Fitting a nanobody to a Paenibacillus DUF6908 protein

A phenylalanine stands out from a helix of the DUF6908 domain-containing protein of Paenibacillus, forming a hydrophobic patch with nearby tyrosine, valine and tryptophan side chains. This protein is our target, and our binder is a nanobody. Every structure and every effect on binding described here comes from computation, not measurement.

The target sequence is: MDGKTRYDRINELLGGNLRNMFVEGGHTKLVSKPYMDLSIEVIGPNVISLTHYYELNGDLVPDPDMEVIIHLEEETAEALSYQDTYVYRRVDDDGKVDERAKRELNYFLGVWLNNLKEQGFTYENRVL

The starting nanobody is: QVQLQESGGGLVMTGGSLRLSCAVSGRTDDLNAMAWFRQAPGKEREFVSGMNLIIDSTYSADSVKDRFTISRDKTKNTVYLQMNSLKPEDTAVYYCAADDGKDLGGRPLPSNYNYWGQGTQVTVSS

The two are predicted to dock like this:
């Protein structure tokens, strides 16, 4: 899955409102039972998070949590980081690109976006 | 379809070592994760060690992270759990589990794995 396809899939999850989220700020929560809820949130300039939460002993645990940079003019999306219960990985470490992390995390993001589509996550199923 | 078969369990003294094997057969190209879980009598199944096959990473529960190591031999389609410095509290049935694209998160949760082996007994005596 290339950067344009990742962008289009994220924008589709947001009902075409990806650009507006950076102007207004905010978050969107999507639900598709029986799968974990999906949160999409603006966390910085041109950066969003995509997050599933599971419950452990009454606490919500983010797993996975990905930071994604959105290139609005090119209409592309790229992974910046991945975090789950046990591991944390970044594409950029002190200004140096880890090319292996870049390939692997963007591949994971693509798999995840395909799964979300197959699992029926849509903008119509959002929760405030 | 994926089938999982565990082997290598048995009786071992405290401080000993065992290596568990999980033979993986069927359509293995679509697997995204594999893990070992264990269940002691009267307890719930608990996460032991796992492997994210998408980003090629391994991880273990805090209680075993210095003693247990998960690994994979792609040529044999086999996943291993190397268990060192075994303790009586490690006594349990050990299960191999695999996931092929349900939720990609929640790796410690048994519900996020859709293929399971039959289990192999590990007994650690004093």
């Amino acid at each position: 899955m290339d950067g344009k396809t990742r962008y289009d899939r994220i924008n589709e999850l947001l009902g075409g409102n990806l650009r507006n989220m950076f102007v207004e700020g905010g978050h969107t929560k999507l639900v598709s039972k029986p799968y974990m809820d999906l949160s999409i949130e603006v966390i910085g300039p041109n950066v969003i998070s995509l997050t599933h939460y599971y419950e452990l002993n009454g606490d919500l645990v983010p797993d996975p949590d990905m930071e994604v940079i959105i290139h609005l003019e090119e209409e592309t999306a790229e992974a910046l980081s991945y975090q789950d219960t046990y591991v944390y990985r970044r594409v950029d470490d002190d200004g140096k690109v880890d090319e292996r992390a870049k390939r692997e995390l963007n591949y994971f993001l693509g798999v995840w976006l395909n799964n979300l589509k197959e699992q029926g996550f849509t903008y119509e199923n959002r929760v405030l | 379809q994926v089938q999982l078969q565990e082997s290598g369990g048995g009786l071992v003294m405290t401080g000993g070592s065992l290596r568990l094997s999980c033979a993986v057969s069927g359509r293995t190209d679509d697997l995204n994760a594999m893990a070992w879980f264990r269940q002691a009598p009267g307890k719930e199944r608990e996460f032991v060690s796992g492997m994210n096959l998408i980003i090629d990473s391994t991880y273990s529960a805090d209680s075993v992270k210095d003693r247990f190591t998960i690994s994979r031999d792609k040529t044999k389609n086999t996943v291993y759990l190397q268990m060192n410095s075994l303790k009586p509290e490690d006594t349990a049935v050990y299960y191999c589990a695999a996931d092929d694209g349900k939720d990609l998160g929640g790796r410690p949760l048994p519900s996020n794995y859709n293929y399971w082996g039959q289990g192999t007994q590990v007994t650690v005596s004093s």

Numbering is sequential along each chain and follows no antibody scheme. That phenylalanine is target F108, met by binder I54 and I55 from CDR2 and L104 from CDR3. Binder F47, Y59 and P108 gather around target Y86. All mutations are in the binder, and each variant is built on and compared with the incumbent, the best design so far.

1. What does R107S/N112P do in CDR3? Predicted binding is greatly reduced. Binder R107 only grazes target D63, as N112 does target M36, yet the variant cannot be placed reliably on the target. Proline restricts the backbone and may distort the loop, but either mutation could be responsible.

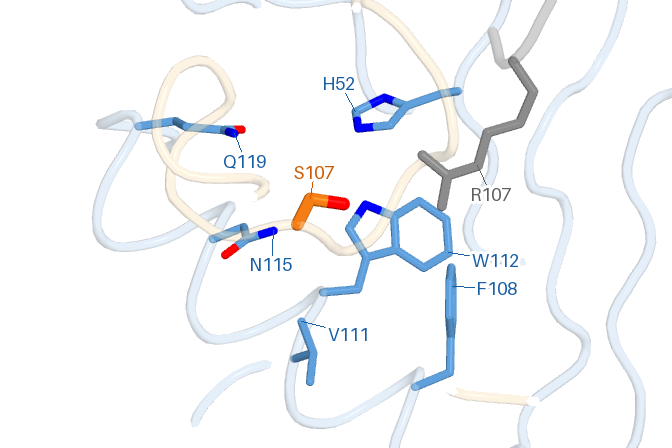
R107S, with the variant laid onto the earlier design's pose, near target F108, W112 and N115, with the old side chain gray, the new one orange and target residues blue. Throughout, dashed lines are the polar contacts of just the one model drawn; the text follows the consensus of the predictions, so the two can differ.

2. How does N52M/S57I fare in CDR2? It ranks worse, and its placement is uncertain. Binder N52 hydrogen-bonds to target Y82, while S57 just brushes target V87. Methionine cannot reproduce the amide's bond, a plausible cost, though the bulkier isoleucine may also matter.

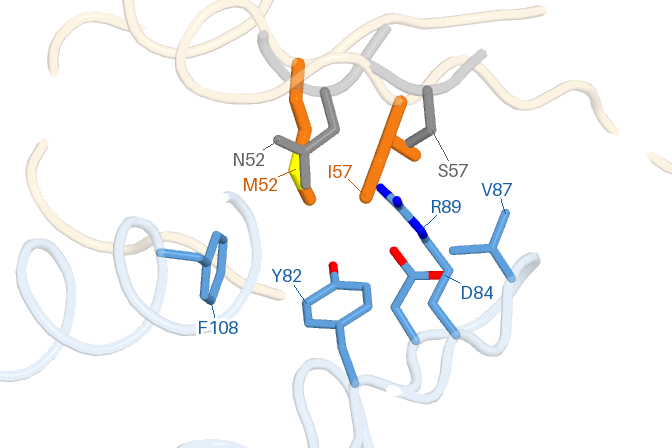
N52M/S57I beside target Y82, D84, V87 and R89.

3. What about I55N/Y59F/P108L, spanning both loops? The combination is computed to be strongly unfavorable, with no dependable binding geometry. In the incumbent, I55 rests against target Y82, E104 and F108, Y59 against target Y86, and P108 against target Y54, T85 and Y86. A hydrophobic side chain turns polar, a hydroxyl disappears and a rigid proline is lost, and any of these could hurt.

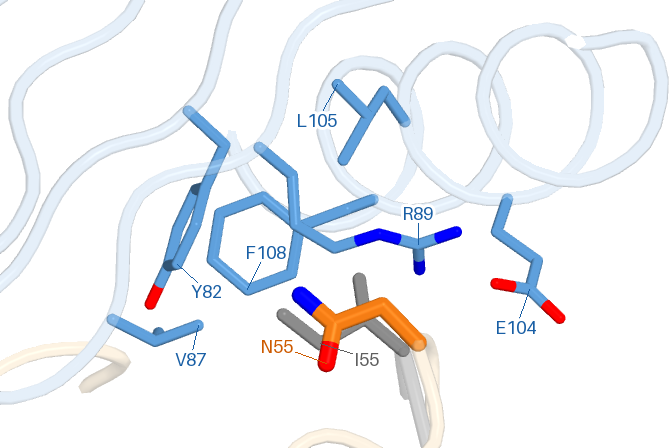
I55N among target Y82, E104 and F108.

4. Suppose we take I54F/Y59N: what follows? Predicted binding falls sharply, and the complex is no longer well defined. Binder I54 nestles against target Y107, F108 and V111, where a phenyl ring may be too large. Asparagine at 59 also removes the ring that meets target Y86, so the cause remains open.

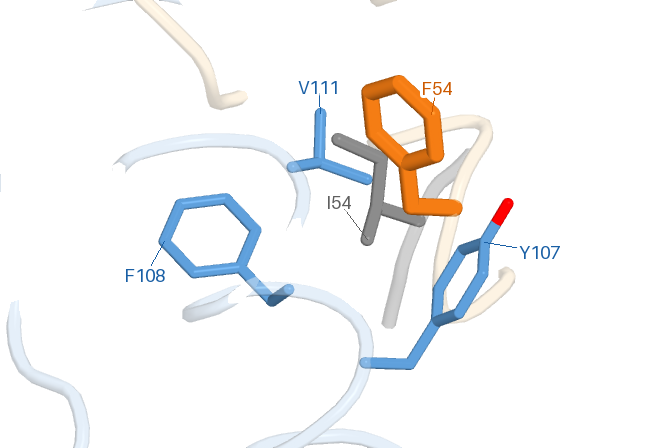
I54F beside target Y107, F108 and V111.

5. Where does D56I/Y59K/L104V rank? Far below the incumbent, with no trustworthy placement. Isoleucine cannot keep the salt bridge from binder D56 to target R100, and lysine replaces the ring lying against target Y86. Valine shortens the side chain that meets target F108, V111 and W112. This variant alone cannot separate those effects.

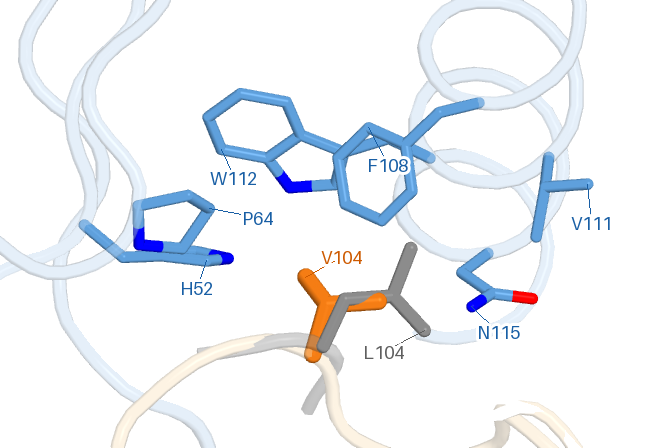
L104V among target P64, F108, V111 and W112.

6. What comes of Y59L/G105F? The pair is predicted to be severely damaging, and no clear complex emerges. Binder G105 lightly touches target M36, D63 and P64, perhaps leaving little room for a ring. The aromatic partner of target Y86 is replaced at the same time.

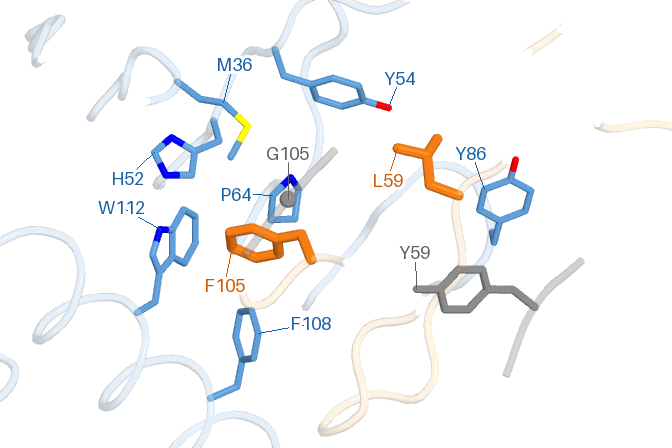
Y59L/G105F with target M36, P64, Y86 and F108.

7. And Y59L alone? It too ranks far worse and cannot be positioned with confidence, so the starting design remains the incumbent. Leucine is hydrophobic but lacks tyrosine's flat ring and hydroxyl, which suggests that the surface around target Y86 needs more than a greasy partner. This mutation could account for the previous result without G105F.

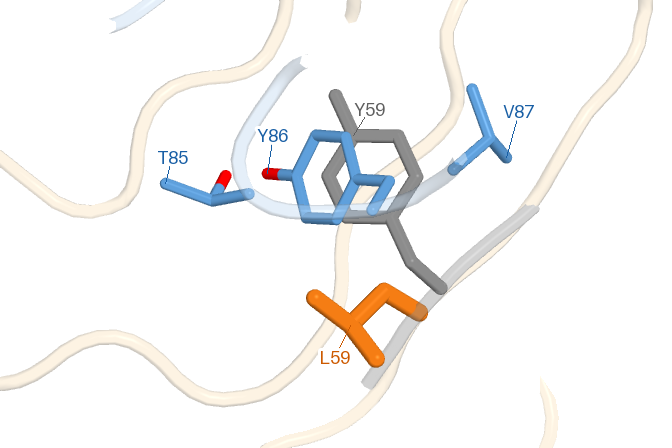
Y59L beside target T85, Y86 and V87.

8. What happens with D56N/L104V? Predicted binding is improved, and this becomes the incumbent. Binder position 56 trades its salt bridge with target R100 for a hydrogen bond and close contact with target E104. A neutral amide plausibly suits that acidic neighbor better than aspartate does. Binder V104 keeps target F108 and W112 while exchanging V111 for P64. The gain comes although binder N52 loses its bond to target Y82, and D103 its packing with target Y35 and its bond to the M36 backbone. Neither mutation can take sole credit.

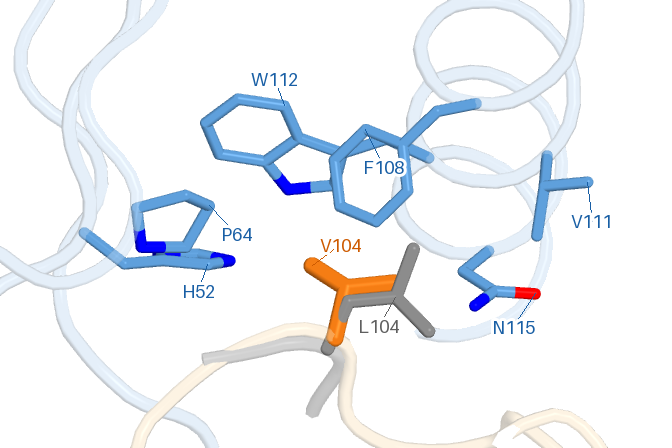
L104V with target H52, P64, F108, V111 and W112.

9. How does I54L/D103Q compare? It ranks better, and both mutations are carried forward. Binder L54 meets the same target Y107, F108 and V111 as isoleucine. Whereas D103 only skims target Y35 and Q119, Q103 lies against target M36 and hydrogen-bonds to target H52. The longer, neutral side chain is a tempting explanation, but leucine's shape may contribute.

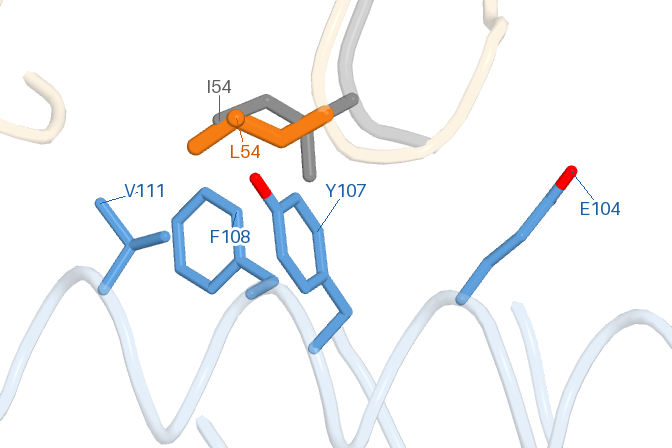
I54L beside target E104, Y107, F108 and V111.

10. What is the effect of L31R in CDR1? It is computed to be favorable and joins the incumbent. Neither leucine nor arginine makes a lasting contact with the target, and binder Q103 loses its packing against target M36. The contacts do not explain this gain.

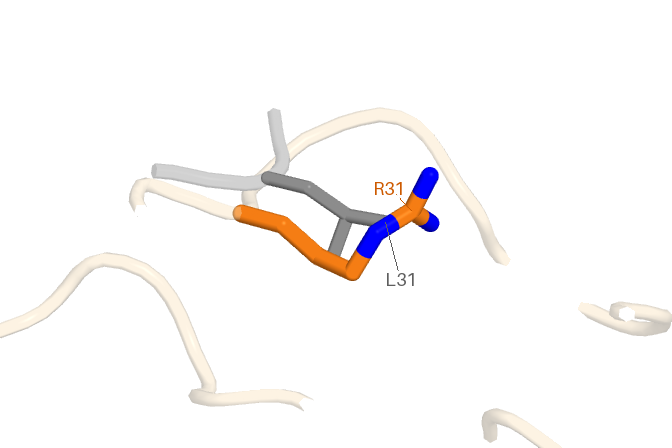
L31R, with no target residue close enough to be drawn.

11. Which way does R107I move the prediction? Predicted binding is reduced, so arginine stays. The backbone hydrogen bond linking binder R107 to target D63 gives way to a glancing contact. Elsewhere, binder P108 loses target Y54, while Y59 gains packing and a hydrogen bond with target D84. A single mutation can thus shift contacts across both loops, though which shift matters is unclear.

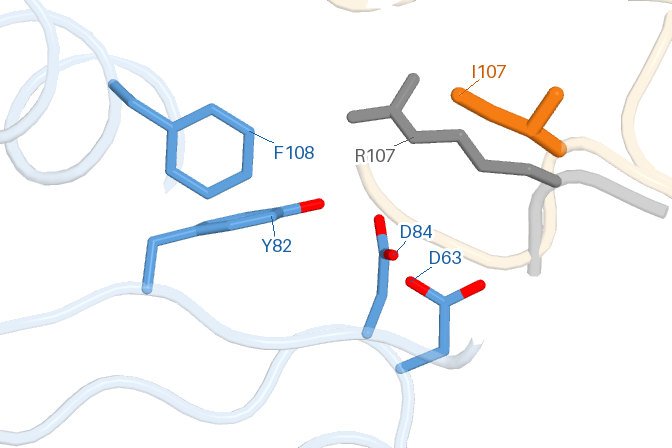
R107I with target D63, Y82, D84 and F108.

12. What does the site make of V104F? The mutation is predicted to be highly damaging and is dropped. Binder V104 touches target P64, F108 and W112, and phenylalanine gives up P64 while reaching V111 and N115. Meanwhile, binder L54 loses target Y107 and V111, and G101 loses its backbone hydrogen bond to target N115. The large ring appears to win its contacts by displacing its neighbors from the helix.

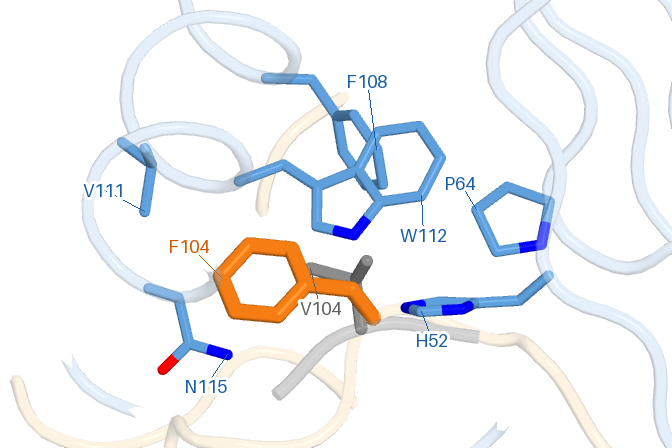
V104F among target P64, F108, V111, W112 and N115.

13. How about K102Q/R107V/N112F, all in CDR3? This set is predicted to be advantageous and becomes the incumbent. Binder Q102 retains the backbone hydrogen bond to target Q119, while position 112 goes from brushing target M36 to having no stable partner. V107 loses the backbone bond to target D63, and again binder Y59 gains target D84 as P108 loses target Y54. Because the same shifts accompany the unfavorable R107I, they do not explain the improvement, and no single mutation can be credited.

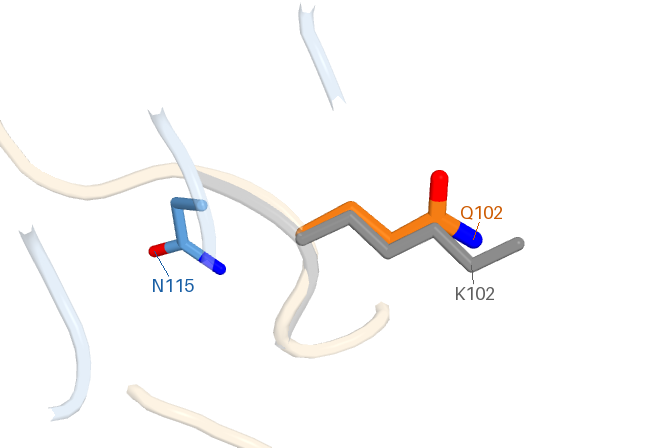
K102Q near target N115.

14. What results from N32F/Q102L/G106Y? The variant ranks far worse, with no reliable arrangement of the complex. In the incumbent, N32 grazes target V111 and N115, while Q102 and G106 make backbone hydrogen bonds to target Q119 and D63, respectively. Tyrosine may disturb a loop shape that glycine permits, although the other mutations could also be costly.

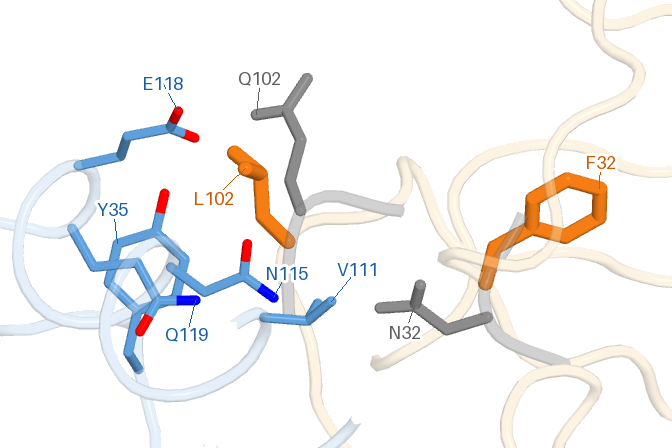
N32F/Q102L with target Y35, V111, N115 and Q119.

15. Where does L54K/Y59F/L109F lead? Predicted binding is greatly reduced and the placement becomes doubtful, so the incumbent stands. Lysine brings a charge to where binder L54 meets target Y107, F108 and V111. Phenylalanine at 59 keeps a ring for target Y86 and V87 but has no hydroxyl to offer target D84. L109F enlarges the side chain against target Y54. Each is a plausible liability, and none is isolated.

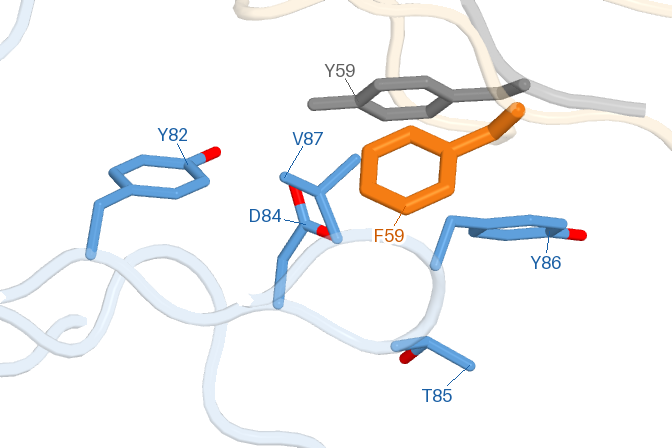
Y59F, with the variant laid onto the earlier design's pose, near target D84, Y86 and V87.

The best design overall is variant 13, which carries L31R/I54L/D56N/K102Q/D103Q/L104V/R107V/N112F. It ranks far better than the start, and its interface is predicted with confidence.

Its sequence is: QVQLQESGGGLVMTGGSLRLSCAVSGRTDDRNAMAWFRQAPGKEREFVSGMNLLINSTYSADSVKDRFTISRDKTKNTVYLQMNSLKPEDTAVYYCAADDGQQVGGVPLPSFYNYWGQGTQVTVSS

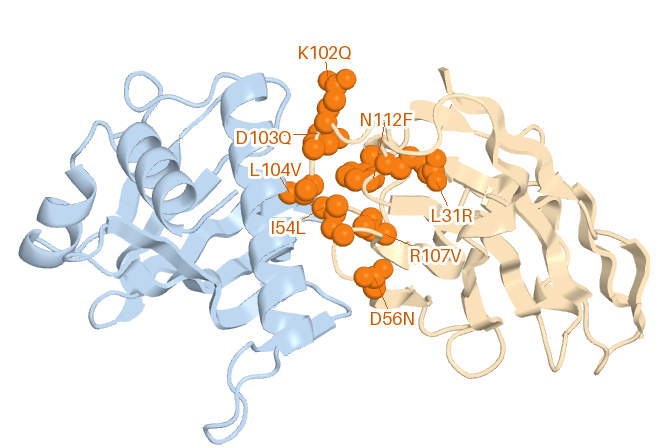
The whole final complex, with the target pale blue, the binder pale orange and side chains that differ from the start as orange spheres.

What, then, does this target want from a binder? The predictions favor moderately sized aliphatic side chains around target F108, supplied by binder L54, I55 and V104. They favor tyrosine at binder position 59, which joins F47 and P108 around target Y86 and hydrogen-bonds to target D84, while binder L109 covers target Y54. The favored polar contacts are a neutral amide at binder 56 facing target E104, and backbone hydrogen bonds from binder G101, Q102 and G106 to target N115, Q119 and D63. Arginine at binder 31 is favored too, without an evident contact.

The predictions argue most directly against leucine at binder 59 and phenylalanine at 104, and less strongly against isoleucine at 107. Every variant that replaces Y59 ranks far worse. A charge or ring at binder 54, a polar residue at 55, bulk at the CDR3 glycines 105 and 106, and proline at 112 also look risky, though that evidence comes only from combined mutations.